Researcher: The target is a four helix bundle protein from Hymenobacter, and the binder is an antibody Fv, numbered sequentially along each chain.

Target: MANGGAKADNPVVRLSFELALAVLAYVEELEAGRRYVVARQLLRCGTSVGANVREAQHAESRADFVHKCKIAAKEAEETDYWLQLYQHAPAYPTPPAPLTETLLSVRRLLARIIISSKANAA

Starting design: VH: QVQLVQSGAEVKKPGASVKVSCKASGYTFTNYYMNWMRQAPGQGLEWMGWINSYSGFITYADKFQGRVTFTLDTSISTAYMELSRLRSDDTAVYYCARLVINPDDKYSDKWGQGTLVTVSS VL: DVVMTQSPLSLPVTLGQPASISCRSSQSLVDDFGDSSLHWYLQKPGQSPQLLIYLASNRAWGVPDRFSGSGSGTDFTLKISRVEAEDVGVYYCMQSNLFSITFGQGTKLEIK

How does the starting design sit?

Modeller: It has no reliable placement on the target, so its contacts cannot be assigned. None of these binders has been made or tested; all structures and binding effects are predictions. Each round is compared with the parent, the best design so far.

Researcher: What happens with heavy-chain N31->Y/N52->I?

Modeller: These asparagines lie in CDR-H1 and CDR-H2, with no known target partners. Computed binding goes down, and the start remains the parent. Both replacements are more hydrophobic, but the placement is still too uncertain to explain the loss.

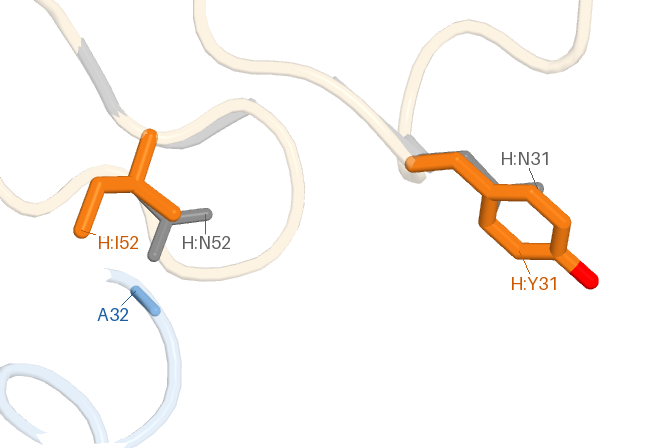
Heavy-chain N31->Y/N52->I with target A32, the old binder overlaid on the new pose, showing old side chains in gray, new ones in orange and target residues in blue. Each close-up shows one of several predicted models, with close polar atoms joined by dashes; the text goes by what most predictions agree on, which may be fewer bonds.

Researcher: And heavy-chain Y54->N?

Modeller: This CDR-H2 tyrosine also lacks assignable contacts. Exchanging it for a small amide lowers computed binding, so it stays. The ring may be useful, though neither model is dependable enough to show how.

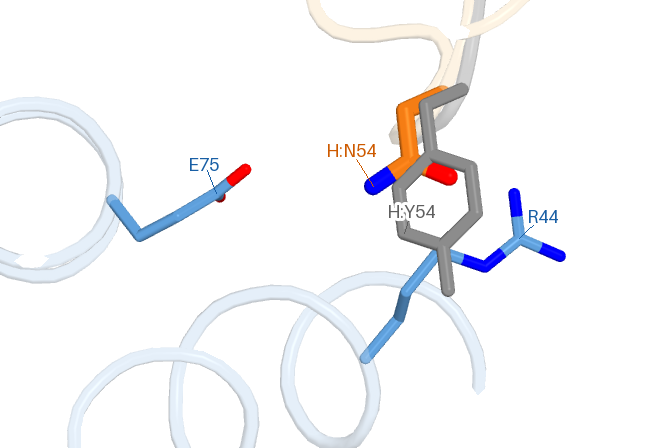
Heavy-chain Y54->N with target R44 and E75, the old binder overlaid on the new pose.

Researcher: What about heavy-chain Y54->M/light-chain F33->Y?

Modeller: The partners of light-chain F33, in CDR-L1, are as uncertain as those of heavy-chain Y54. Computed binding falls, and neither mutation is kept. With no settled pose, the contacts offer no explanation.

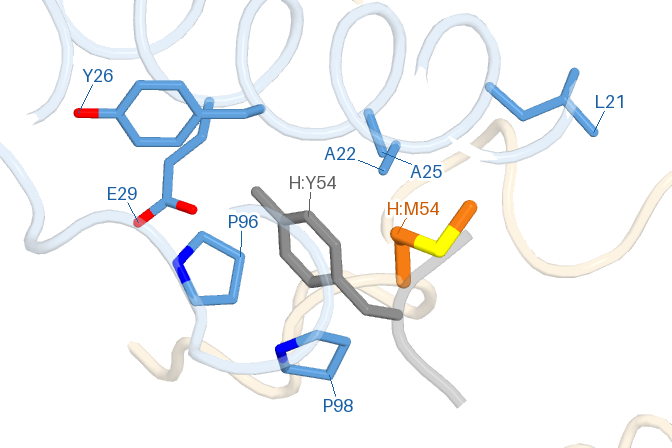
Heavy-chain Y54->M with target L21, A22, A25, Y26, E29, P96 and P98.

Researcher: How does heavy-chain N102->K fare?

Modeller: The asparagine sits in CDR-H3, again without defined contacts. Computed binding goes up, making this the parent. The antibody now adopts a credible pose, with the lysine just grazing target E101. Attraction between opposite charges may help, but so slight a contact hardly explains the change.

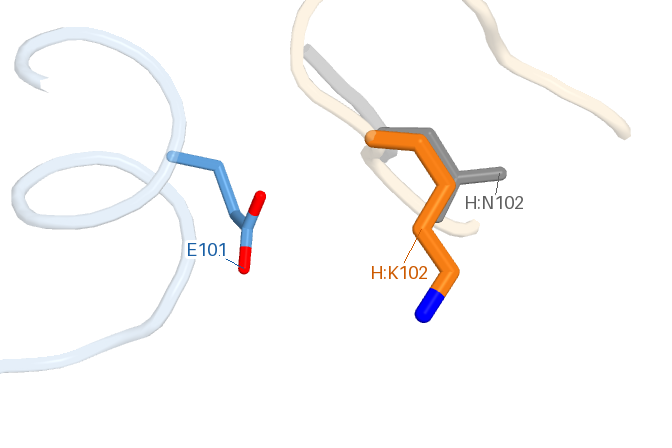
Heavy-chain N102->K with target E101.

Researcher: What does heavy-chain S55->V do?

Modeller: This CDR-H2 serine rests against target L21 and A22. Computed binding rises sharply, and valine is carried forward. It touches the same helical residues, while heavy-chain N31 gains a hydrogen bond to the backbone of target A97. Valine's methyl groups probably suit the hydrophobic patch better than a hydroxyl, which is costly to remove from water.

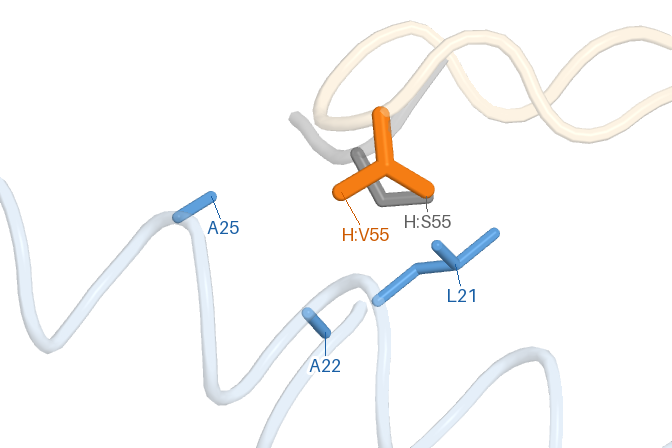
Heavy-chain S55->V with target L21, A22 and A25.

Researcher: And the round with heavy-chain N31->H?

Modeller: The asparagine makes that backbone hydrogen bond to target A97. Computed binding holds about level, so the parent stands. Histidine instead leans on target P96, and light-chain D32 picks up contact with target R108. Either these contacts compensate or the hydrogen bond contributes little.

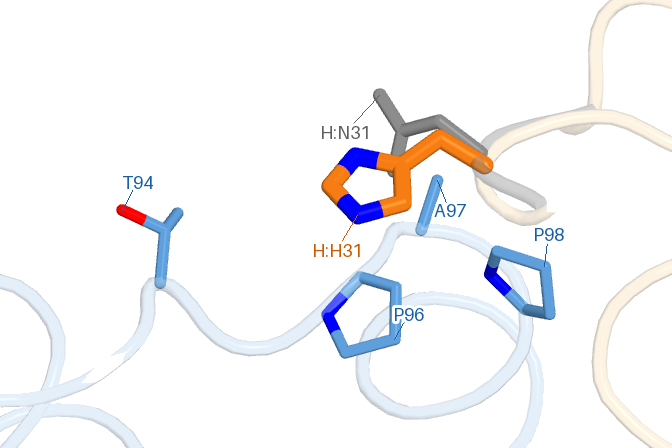
Heavy-chain N31->H with target T94, P96, A97 and P98.

Researcher: What comes of heavy-chain F57->Q/K102->N?

Modeller: Heavy-chain F57, in CDR-H2, covers target R14, F17, E18 and L21, while the lysine only brushes target E101 and S105. There is a large drop in computed binding, and the pair is discarded. Glutamine retains only target E18, and asparagine grazes target E101. Heavy-chain P103 gains contact with that glutamate but loses its backbone hydrogen bond to target S105. Losing the broad aromatic contact plausibly hurts, but this round also reverses a favorable mutation, so the costs cannot be separated.

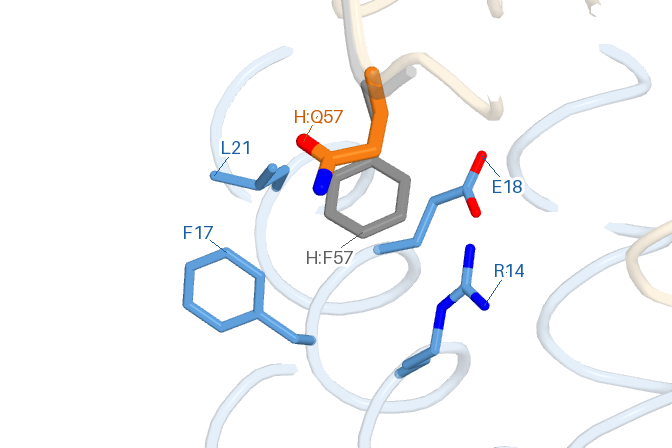
Heavy-chain F57->Q with target R14, F17, E18 and L21.

Researcher: How about heavy-chain I101->L/light-chain F99->Y?

Modeller: The CDR-H3 isoleucine meets target P98 and E101, and the CDR-L3 phenylalanine lies against target P11, R14 and L15. Computed binding goes down, leaving the parent in place. Leucine adds target A97, tyrosine keeps only target P11, and heavy-chain P103 loses contact with target R108. The loops may fit less well overall, but neither mutation can be singled out.

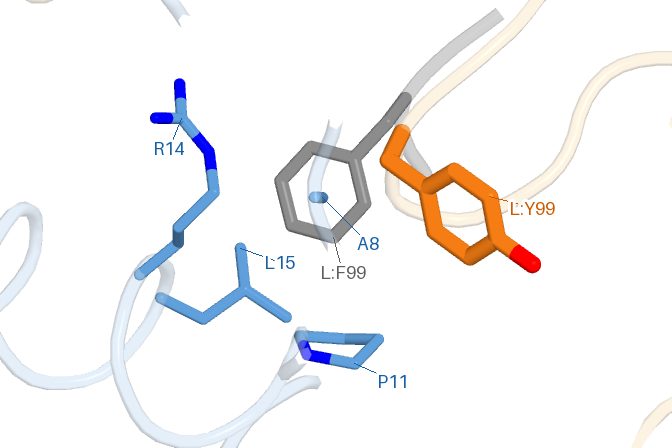
Light-chain F99->Y with target A8, P11, R14 and L15.

Researcher: What follows from heavy-chain N31->A/V55->W?

Modeller: The asparagine bonds to the backbone of target A97, and the valine sits on target L21 and A22. Computed binding falls steeply, so both stay. The variant no longer has a trustworthy pose. Since histidine gives up the same hydrogen bond without penalty, the likelier cause is tryptophan crowding a spot that fits valine, although it is not tried alone.

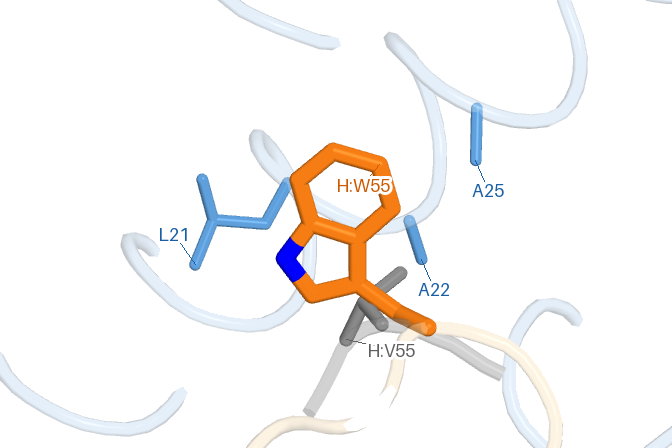
Heavy-chain V55->W with target L21, A22 and A25.

Researcher: And heavy-chain P103->E/light-chain F33->A?

Modeller: The CDR-H3 proline contacts target L104 and R108, and its backbone bonds to target S105. The phenylalanine also rests on target R108. Computed binding is essentially unchanged, and the parent is retained. Glutamate keeps the proline's contacts, adding a backbone hydrogen bond to target E101 and a salt bridge to target R108. Heavy-chain D104 gains a hydrogen bond to target S105, and light-chain D32 meets target R108, which the alanine scarcely reaches. The polar gains may be offset by the missing ring.

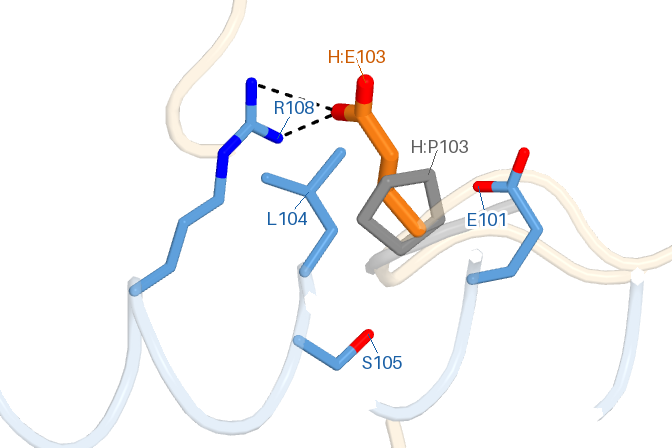
Heavy-chain P103->E with target E101, L104, S105 and R108.

Researcher: What happens with heavy-chain D104->E/light-chain D32->Q?

Modeller: Heavy-chain D104 only skims target S105, R108 and R112, whereas light-chain D32 lies against that last arginine and forms a salt bridge. Computed binding hardly moves, so neither mutation is adopted. The new glutamate bridges to target R112, while glutamine keeps an uncharged contact with it. The salt bridge effectively changes chains, which may explain the even result.

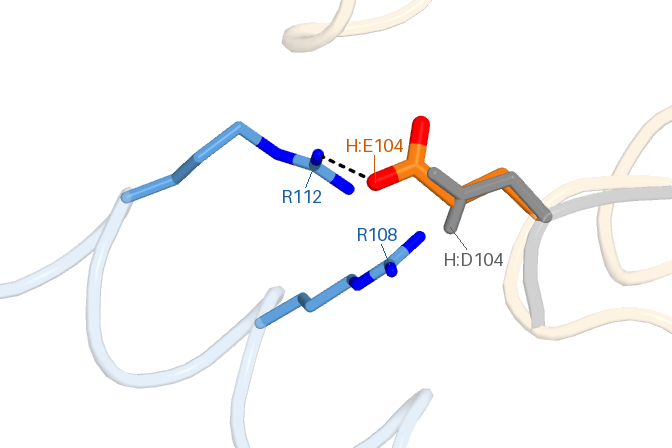
Heavy-chain D104->E with target R108 and R112.

Researcher: How does heavy-chain I101->P/P103->G fare?

Modeller: The isoleucine touches target P98 and E101; the outgoing proline touches target L104 and R108 and bonds through its backbone to target S105. Computed binding goes up, and both mutations enter the parent. The new proline adds target A97, and glycine's backbone bonds to target E101 and S105. Heavy-chain D104 gains a hydrogen bond to target S105, while light-chain D32 and F33 reach target R108 and L104, respectively. Heavy-chain N31 loses its bond to target A97. Relocating a rigid proline and adding a flexible glycine may seat CDR-H3 better against the helix, but the credit belongs to the pair.

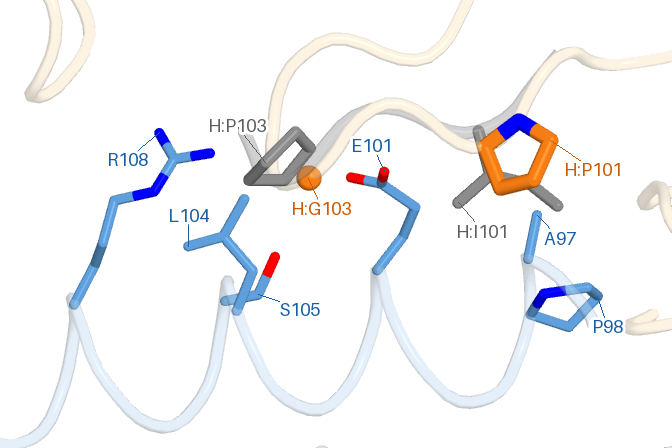
Heavy-chain I101->P/P103->G with target A97, P98, E101, L104, S105 and R108.

Researcher: What about heavy-chain P101->R?

Modeller: That proline lies against target A97, P98 and E101. Computed binding stays about the same, and proline is kept. Arginine contacts target E101 and T102 and hydrogen bonds to target T102 and S105. Polar interactions apparently make up for the lost nonpolar contacts.

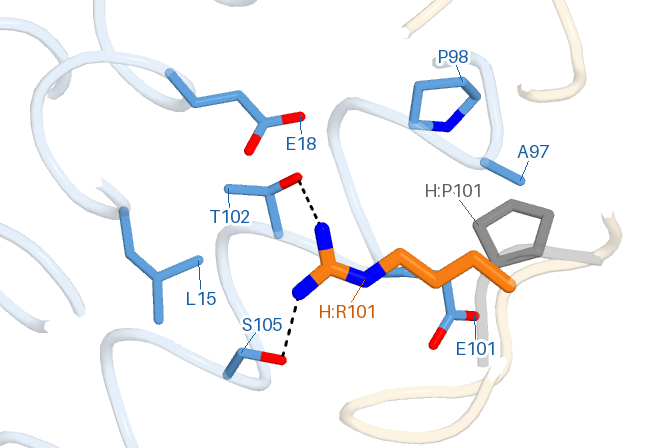
Heavy-chain P101->R with target L15, E18, A97, P98, E101, T102 and S105.

Researcher: And heavy-chain Y32->H/light-chain F99->L?

Modeller: The CDR-H1 tyrosine only brushes target P98, while the phenylalanine covers target P11, R14 and L15. No clear change in computed binding results, so the parent stands. Histidine remains marginal, and leucine keeps only target P11. Heavy-chain N31 meets target P96 and regains its bond to target A97, and light-chain L98 reaches target L109. These gains may compensate, or the ring's extra contacts may matter little.

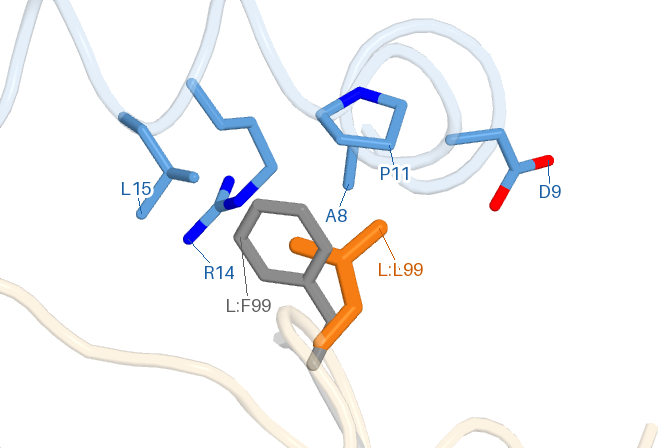
Light-chain F99->L with target A8, D9, P11, R14 and L15.

Researcher: Which design ranks best overall?

Modeller: The one carrying heavy-chain S55->V/I101->P/N102->K/P103->G. Its computed binding is far above the start's, and its interface is confidently predicted.

Its sequence: VH: QVQLVQSGAEVKKPGASVKVSCKASGYTFTNYYMNWMRQAPGQGLEWMGWINSYVGFITYADKFQGRVTFTLDTSISTAYMELSRLRSDDTAVYYCARLVPKGDDKYSDKWGQGTLVTVSS VL: DVVMTQSPLSLPVTLGQPASISCRSSQSLVDDFGDSSLHWYLQKPGQSPQLLIYLASNRAWGVPDRFSGSGSGTDFTLKISRVEAEDVGVYYCMQSNLFSITFGQGTKLEIK

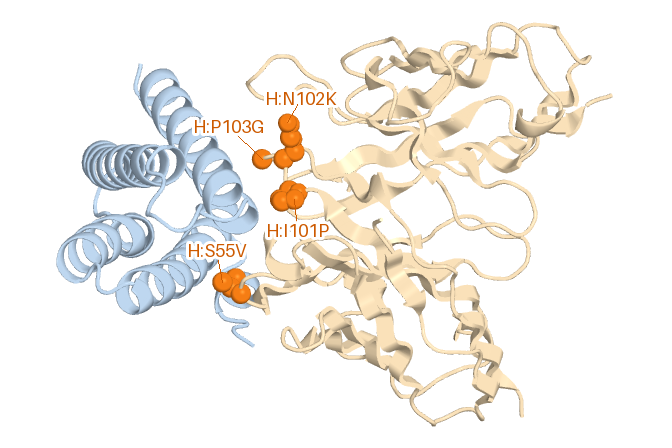
The whole final complex, with the target pale blue, the binder pale orange and side chains that differ from the start as orange spheres.

Researcher: What does this target want from a binder?

Modeller: The predictions favor hydrophobic cover around target L21 and A22. A compact valine at heavy-chain 55 has the clearest support, flanked by aromatics at heavy-chain 54 and 57. Hydrogen bonds surround this patch, though their individual worth is unknown: heavy-chain Y33 and N52 to target E18, heavy-chain Y54 to target Y26 and E29, and heavy-chain T59 to target R14.

Along the helix bearing target E101 and S105, they favor lysine at heavy-chain 102 and backbone hydrogen bonds from glycine at heavy-chain 103, with proline or arginine at heavy-chain 101. An acidic partner for target R112 can come from either chain. Light-chain F33 covers target L104 and R108, while light-chain L98 and F99 supply nonpolar contact around target L15.

The predictions argue against pairing tryptophan at heavy-chain 55 with alanine at heavy-chain 31, removing the ring at heavy-chain 54, or giving up heavy-chain F57 and K102 together. An added salt bridge or hydrogen bond need not raise computed binding when other contacts are lost in exchange.